# Redesigning a minibinder, one mutant at a time

Our target was an NAD(P)-binding domain-containing protein from Bacteroidota.

Target sequence: MNIGIIGAGLIGKTLAKKLSDSGHTVSLADAKGVSEILDIANDAGAKAVDVGDVFRDLEALILAIPLLRIPELAQTLKGKLDDNVVVVETTNYWPHRDGRIEEIENGTVNSVWVQQQLGRTVVKSL

Starting binder sequence: MTELQEVGVIIAFTILEVNAPNNIERAYREAMEINASFFPDEPEEERERHLEKLAEELRKRAEALQ

Structure prediction before any mutation:
Amino acid sequence: MNIGIIGAGLIGKTLAKKLSDSGHTVSLADAKGVSEILDIANDAGAKAVDVGDVFRDLEALILAIPLLRIPELAQTLKGKLDDNVVVVETTNYWPHRDGRIEEIENGTVNSVWVQQQLGRTVVKSL
Amino acid sequence: MTELQEVGVIIAFTILEVNAPNNIERAYREAMEINASFFPDEPEEERERHLEKLAEELRKRAEALQ
Repeated sequence: MNIGIIGAGLIGKTLAKKLSDSGHTVSLADAKGVSEILDIANDAGAKAVDVGDVFRDLEALILAIPLLRIPELAQTLKGKLDDNVVVVETTNYWPHRDGRIEEIENGTVNSVWVQQQLGRTVVKSL
Repeated sequence: MTELQEVGVIIAFTILEVNAPNNIERAYREAMEINASFFPDEPEEERERHLEKLAEELRKRAEALQ
């Protein structure tokens, strides 16, 4: 599959390597920019791309960034992501690390909150 | 198994491996939720086998980190 990953932290880089090793075509992006993640992507067998370019020709997009970064990403992606792309949310909500999100603290399920921010369906919401 | 289901399994194992040091029970639960999301039509017996396999891989990984 043609797979994009946003977030080059521990989850994102591990996924990039495992998915590339399994024969998938992986593009890896991070807000830090291509130069900061080039070694990580090369070590994984993935292609480092700008966040603005990761959405091209994808079959799946994997979100591996802290939940509080999702609203910023939603603005970047507005109108740019094909409706047929499967969006997978992998983000843990760790309020001591990620900050508190009032809607989630008040009972909104993480994946429902992500769908609300992105304006589209994500996997992990059954 | 579809290509998308294979991707889902890889994501579930990764979440389990990465988050287990922080909170093993939560990492296991979140990995299972992702696995279930990619196998909505899978019989309960096969889902239980996947859950046990993920738990076994977590135990092996935790042992290797010590």

Every structure and outcome here came from computation, with nothing measured in an assay.

## Mutant 1

We begin with three changes to the binder: glutamate 33 to valine, isoleucine 34 to phenylalanine and alanine 36 to glutamine. Predicted binding trailed that of the parent sequence, meaning the best design so far, here the starting one.

All three sat in the binder's second helix, where Ile34 rested against target Lys124 and Glu33 grazed it. The larger ring may have crowded that spot, but the mutant could not be placed reliably on the target.

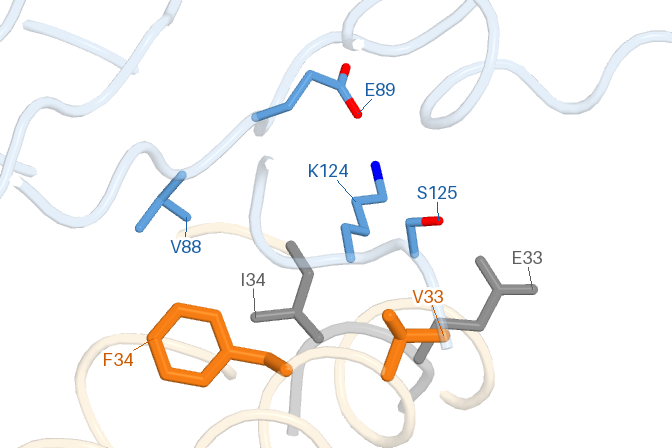
Isoleucine 34 to phenylalanine and glutamate 33 to valine, overlaid on the parent's pose, with old side chains gray, new ones orange, and target residues, including Lys124 and Ser125, blue. The close-ups each come from a single predicted structure, whose polar contacts are dashed; the description keeps to bonds found in a majority of the models.

## Mutant 2

Next came glutamate 3 to lysine, glutamate 30 to glutamine and glutamate 33 to serine. Together, they were expected to strengthen the complex.

Binder Lys3 kept the contact with target Met1. Gln30 now hydrogen-bonded to target Asn92, Ser33 bonded to the backbone of target Lys124, and both leaned on target Ser125. Elsewhere, binder Glu6 gained a hydrogen bond to target His24, while Ile34 left Lys124. Neutral polar groups probably settled here more easily than carboxylates, which are costly to strip of water. This became the parent sequence.

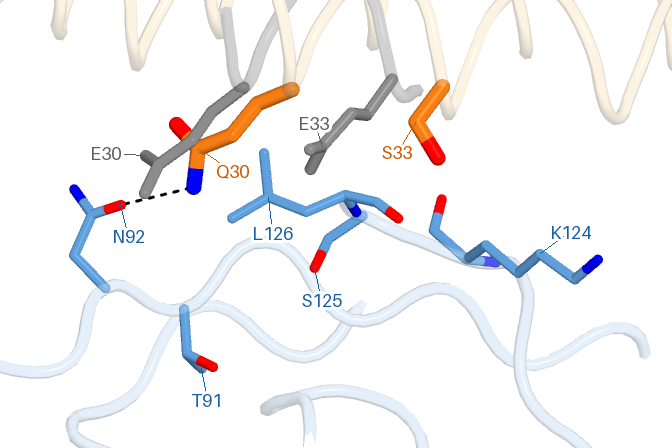
Glutamate 30 to glutamine and glutamate 33 to serine, with target Asn92, Lys124 and Ser125.

## Mutant 3

With asparagine 22 to glutamine, isoleucine 24 to valine and isoleucine 34 to methionine, the binder was predicted to engage the target less strongly than the parent sequence did.

Of the original residues, only Ile34 had a steady partner, target Ser125. No dependable arrangement emerged for the mutant, so the contacts left this loss unexplained.

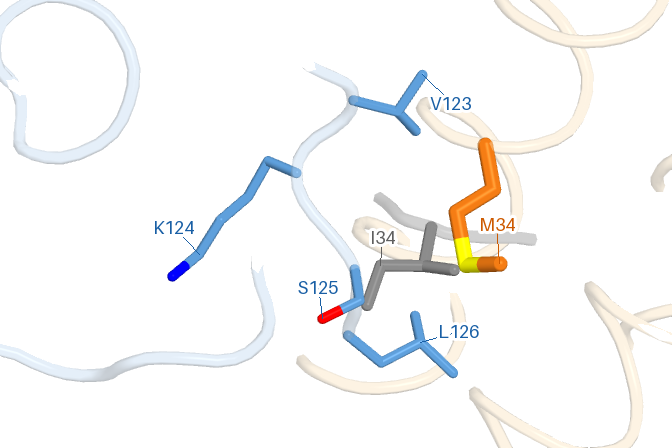
Isoleucine 34 to methionine, beside target Val123 through Leu126.

## Mutant 4

This mutant combined isoleucine 11 to tryptophan, glutamate 17 to aspartate and glutamine 30 to tryptophan. Its computed binding fell far behind that of the parent sequence.

Consider what was replaced. In the first helix, binder Ile11 nestled among target Leu15, Ile62 and Val88, and Glu17 formed a salt bridge with target Lys18. The new geometry was uncertain, but tryptophans could have overfilled that hydrophobic patch and broken the bond to target Asn92, while aspartate offered less reach.

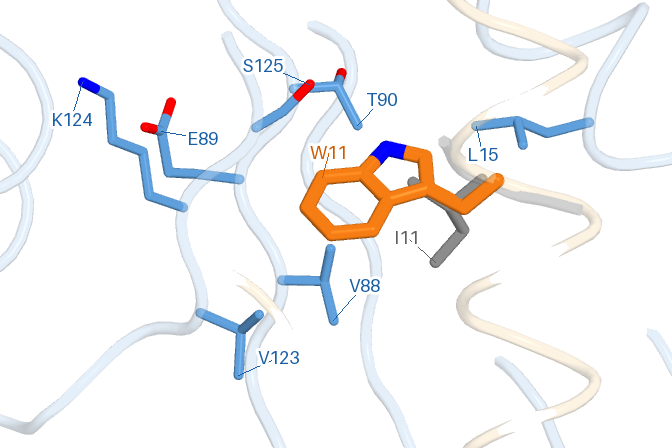
Isoleucine 11 to tryptophan, with target Leu15, Val88 and Thr90.

## Mutant 5

Now to the binder's loops, with asparagine 23 to glycine and proline 40 to alanine. This pair was expected to tighten the complex.

Neither position held a steady target contact before or after, and binder Ser33 actually lost its hydrogen bond to target Lys124. The contacts therefore did not explain the gain, though more flexible loops may have let the helices settle better. Both changes were carried forward.

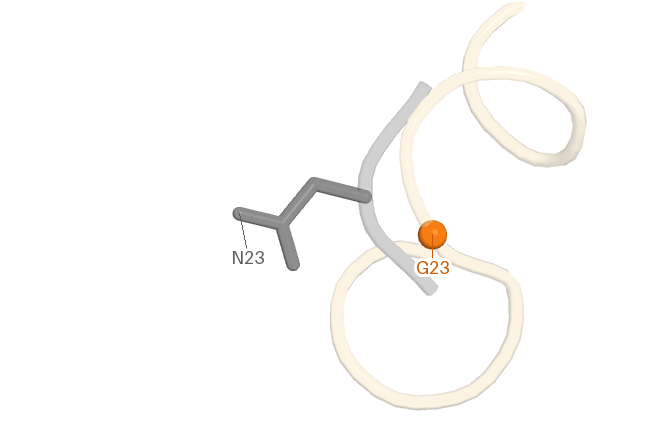
Asparagine 23 to glycine, with no target residue near enough to draw.

## Mutant 6

Here the changes were isoleucine 11 to lysine, asparagine 19 to histidine and phenylalanine 38 to tyrosine. The modelled binder engaged the target far less strongly than the parent sequence did.

No clear binding mode remained. Lysine plausibly brought an unpaired charge into the hydrophobic patch, and tyrosine added a hydroxyl where binder Phe38 had lain against target Val88 and Val123. Binder Asn19 had only brushed target Asn92.

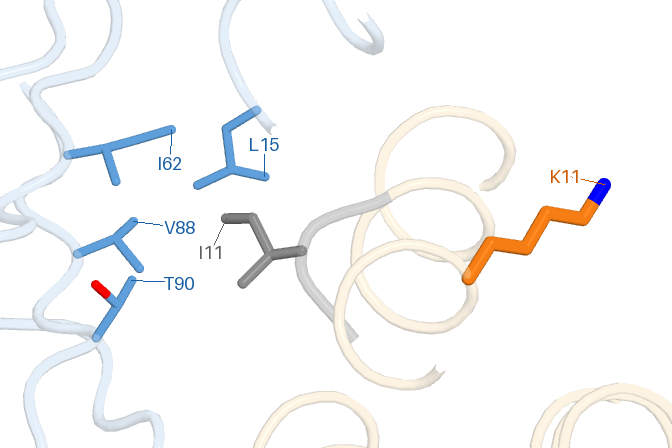
Isoleucine 11 to lysine, overlaid on the parent's pose, with target Leu15, Ile62 and Val88.

## Mutant 7

Then came glutamate 6 to threonine, isoleucine 11 to glutamate and threonine 14 to leucine. Predicted binding lagged far behind that of the parent sequence.

Binder Glu6 no longer had a steady partner, while binder Thr14 had met the target's own Thr14 and Leu15. With no trustworthy structure, we could only infer that a negative charge at position 11 suited the patch no better than a positive one.

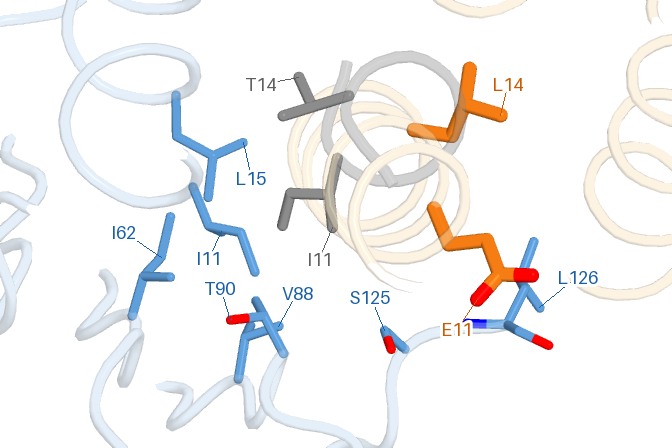
Isoleucine 11 to glutamate and threonine 14 to leucine, with target Ile11, Leu15, Ile62 and Val88.

## Mutant 8

Isoleucine 10 to tryptophan, isoleucine 15 to lysine and serine 37 to glutamate were together expected to weaken the complex greatly.

Binder Ile10 had lain along target Lys18 and Leu19, binder Ile15 against target Ile11, and Ser37 at the fringe of the interface. Bulk and charge on the first helix's nonpolar face may have disrupted the fit, although the new contacts could not be established.

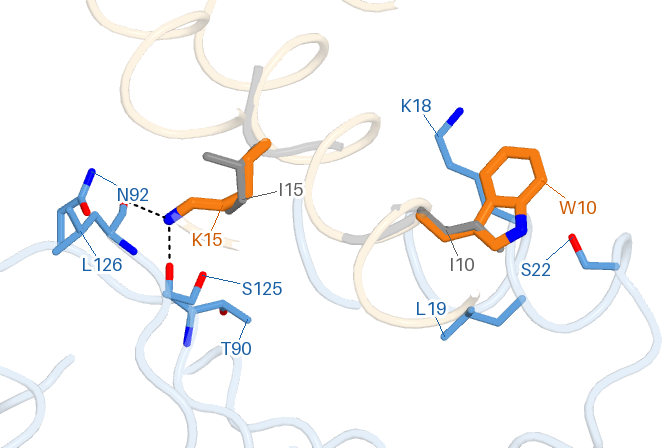
Isoleucine 10 to tryptophan and isoleucine 15 to lysine, with target Lys18, Leu19, Thr90 and Asn92.

## Mutant 9

Carrying isoleucine 11 to phenylalanine and glutamate 17 to lysine, the binder was predicted to hold the target far less tightly than the parent sequence did.

This time we could inspect the result. Binder Phe11 kept target Leu15 and Val88 but traded Ile62 for Thr90 and Ser125, and binder Val18 picked up target Thr14. Meanwhile, Lys17 put a positive charge beside target Lys18, where the salt bridge had been. Repulsion, a poorly seated ring, or both could account for the loss.

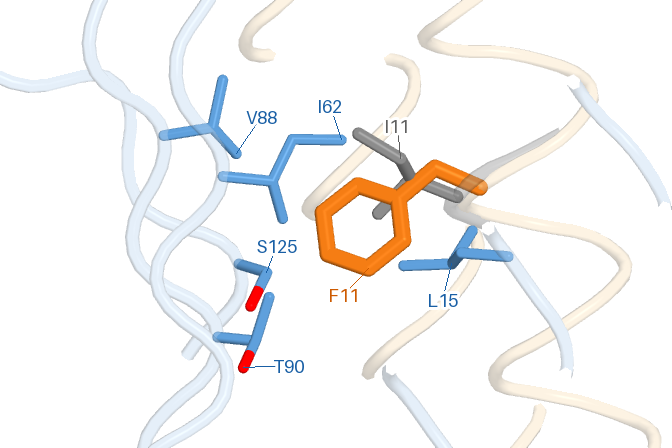
Isoleucine 11 to phenylalanine, with target Leu15, Ile62, Val88, Thr90 and Ser125.

## Mutant 10

This one joined lysine 3 to methionine, isoleucine 11 to asparagine and glutamine 30 to asparagine. Its computed binding fell well short of the parent sequence's, a large loss.

The mutant found no convincing placement. Even uncharged, an amide at position 11 was probably a poor partner for target Leu15, Ile62 and Val88. Shortening binder Gln30 may also have put target Asn92 out of reach.

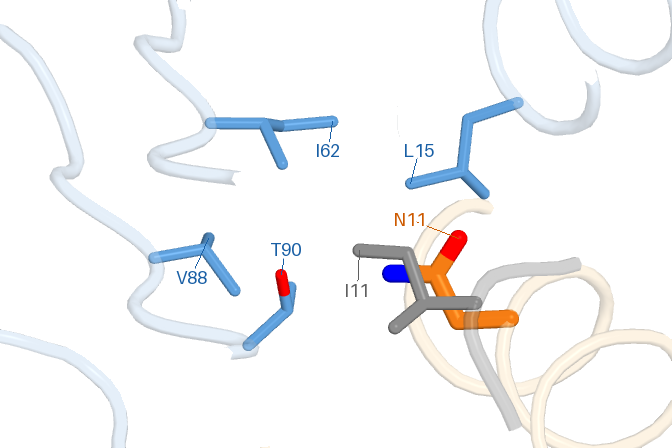
Isoleucine 11 to asparagine, overlaid on the parent's pose, with target Leu15, Ile62 and Val88.

## Mutant 11

Now take leucine 4 to isoleucine, asparagine 22 to glutamine and isoleucine 34 to methionine. These were expected to strengthen the complex.

Binder Ile4 retained target Met1 and Val86, and the longer Gln22 settled against target Trp94. Flexible Met34 reached target Val88 and Lys124 as well as Ser125, which binder Ser33 also regained. Broader packing was a plausible reason for the gain.

But remember that two of these changes also appeared in mutant 3. The difference could have come from position 4, position 24 or the altered loops, so no single change earned the credit. All three entered the parent sequence.

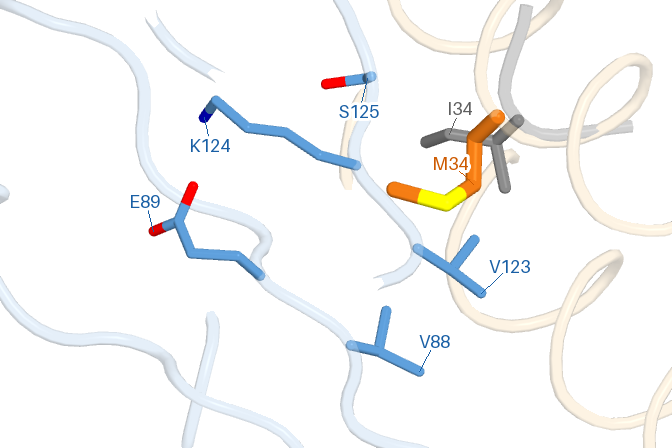
Isoleucine 34 to methionine, with target Val88, Lys124 and Ser125.

## Mutant 12

After glutamate 17 to isoleucine, serine 37 to glycine and phenylalanine 38 to leucine, the modelled binder engaged the target far more weakly than the parent sequence did.

The salt bridge to target Lys18 vanished, and the smaller Leu38 lost target Val88 and only skimmed Val123. Binder Ser33 also lost a hydrogen bond it had by then formed with the backbone of target Leu126, and Met34 left target Ser125. Glycine may have loosened the second helix.

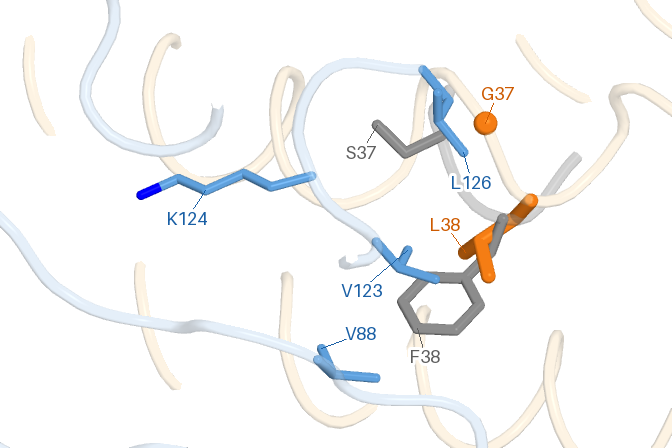
Phenylalanine 38 to leucine and serine 37 to glycine, with target Val88, Val123 and Lys124.

## Mutant 13

Next were isoleucine 15 to aspartate, glutamate 17 to methionine and phenylalanine 38 to isoleucine. Predicted binding trailed that of the parent sequence by a wide margin.

Binder Ile15 had no steady contact by this stage, though aspartate there could have destabilized the helix. The complex was too uncertain to read, but losing both the charge facing target Lys18 and the ring against the target's valines probably mattered.

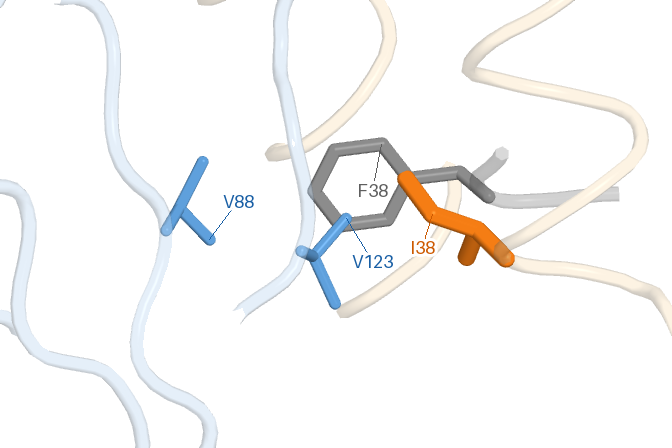
Phenylalanine 38 to isoleucine, with target Val88 and Val123.

## Mutant 14

Isoleucine 4 to valine and valine 18 to isoleucine were expected, as a pair, to weaken the complex.

The shorter Val4 kept target Met1 but lost Val86. The longer Ile18 added target Thr14 to its existing partners, target Leu10 and Ile11, while binder Ser33 lost its bond to target Leu126. Apparently, extra contact at one end of the first helix did not repay the losses elsewhere.

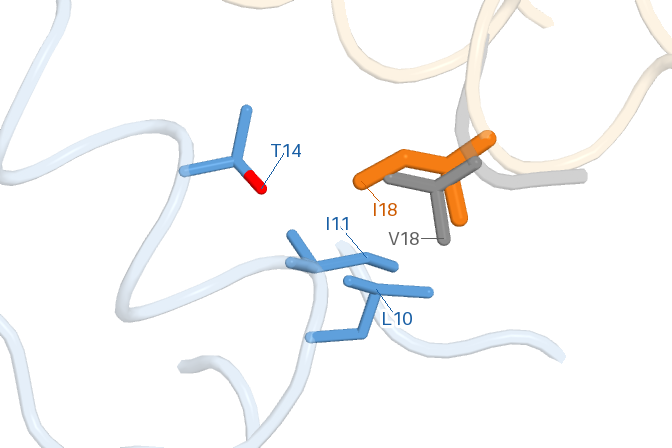
Valine 18 to isoleucine, with target Leu10, Ile11 and Thr14.

## Mutant 15

With valine 7 to alanine, glutamate 17 to asparagine and phenylalanine 38 to tryptophan, the binder was predicted to engage the target far less strongly than the parent sequence did.

Binder Val7 had fitted against target Ile3, Leu19 and His24. Alanine may have left a gap there, asparagine could not keep the salt bridge, and tryptophan needed more room. No reliable structure was available to separate these possibilities.

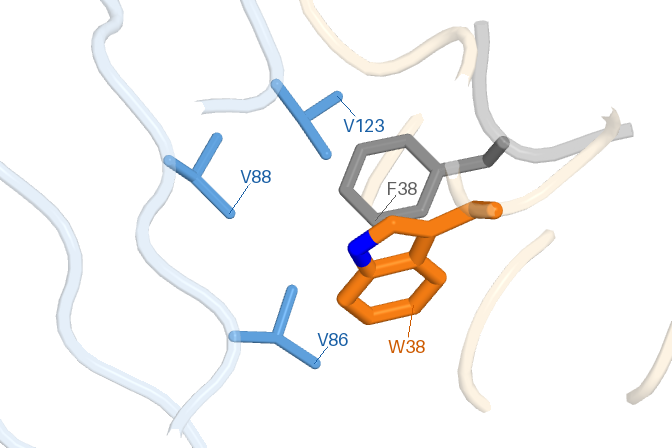
Phenylalanine 38 to tryptophan, overlaid on the parent's pose, with target Val86, Val88 and Val123.

## Mutant 16

Here we had lysine 3 to methionine, serine 33 to threonine and phenylalanine 38 to tryptophan. Computed binding dropped far below that of the parent sequence.

Binder Met3 added target His24, Trp38 still met target Val88 and Val123, and Ser37 gained a hydrogen bond to the backbone of target Lys124. However, Thr33 lost target Ser125 and the bond to Leu126, and Met34 slipped off Val88. The bulkier side chains may have unseated the second helix despite the new contacts.

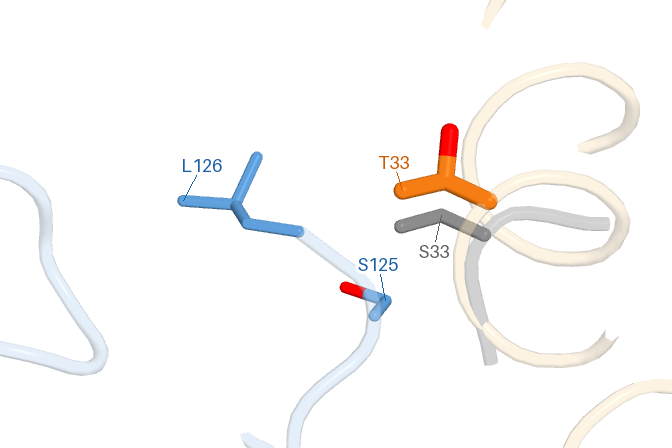
Serine 33 to threonine, with target Ser125 and Leu126.

## Mutant 17

Valine 7 to aspartate, glutamate 17 to tyrosine and phenylalanine 38 to tyrosine were expected to loosen the complex severely.

The mutant's position on the target was unresolved. Aspartate would have faced the largely nonpolar site around target Ile3 and Leu19, a likely penalty on top of the missing salt bridge and a new hydroxyl near the target's valines.

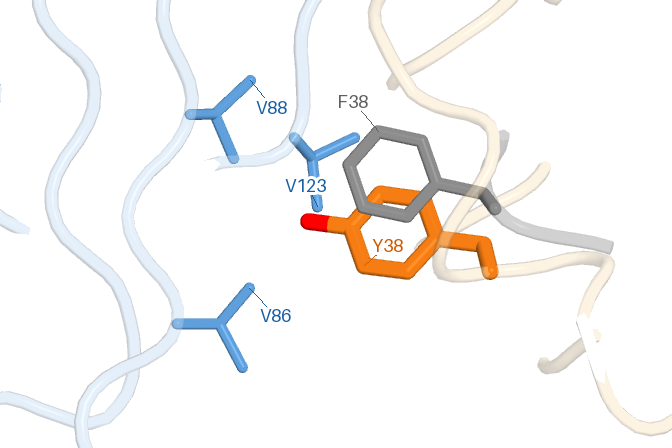
Phenylalanine 38 to tyrosine, overlaid on the parent's pose, with target Val86, Val88 and Val123.

## Mutant 18

With isoleucine 15 to phenylalanine, glutamate 17 to methionine and phenylalanine 38 to isoleucine, the modelled binder held the target far less strongly than the parent sequence did.

Compare mutant 13, which differed only at position 15. Neither gave a well-defined complex, whether that residue was charged or aromatic. That cast suspicion on the shared loss of binder Glu17 and Phe38, without clearing position 15.

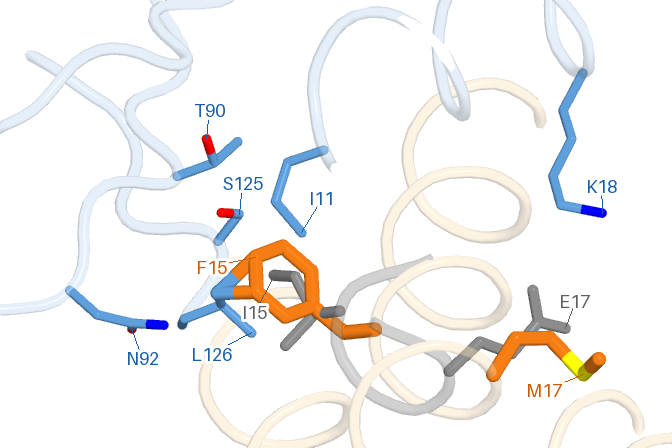
Isoleucine 15 to phenylalanine and glutamate 17 to methionine, with target Ile11, Lys18 and Thr90.

## What the predictions favored

The best design was mutant 11, which included the changes from mutants 2 and 5. Its interface was confidently modelled, and its predicted binding was far better than the starting binder's.

Final binder sequence: MTKIQEVGVIIAFTILEVNAPQGIERAYRQAMSMNASFFADEPEEERERHLEKLAEELRKRAEALQ

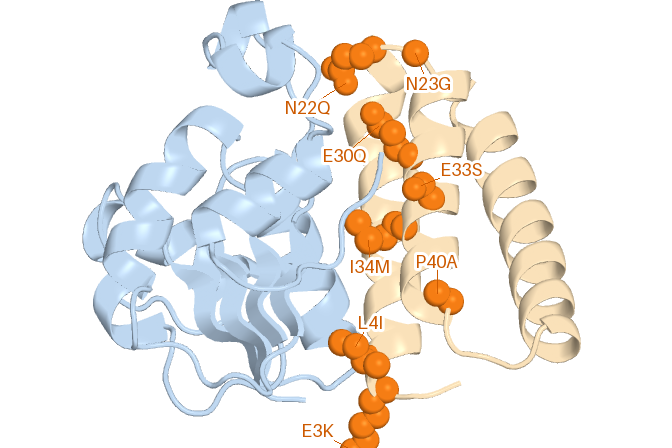
The final complex, with the target pale blue, the binder pale orange, and side chains that differ from the start as orange spheres.

So what did this target want? On the binder's first helix, the predictions favored medium-sized aliphatic side chains: Ile11 against target Leu15, Ile62 and Val88, supported by binder Ile4, Val7, Ile10 and Val18. They also favored a negative charge, Glu17, opposite target Lys18, and accommodated Gln22 against target Trp94.

On the second helix, they favored neutral polar residues, Gln30 for target Asn92 and a small Ser33 for the target's backbone, followed by flexible Met34 and aromatic Phe38 around target Val88.

The things to avoid were charge, polarity or large rings at binder position 11, loss of glutamate at 17, and replacement of phenylalanine at 38. Every mutant with such a change was predicted to bind far worse, although each carried other changes too, so the cost of any one remained an inference.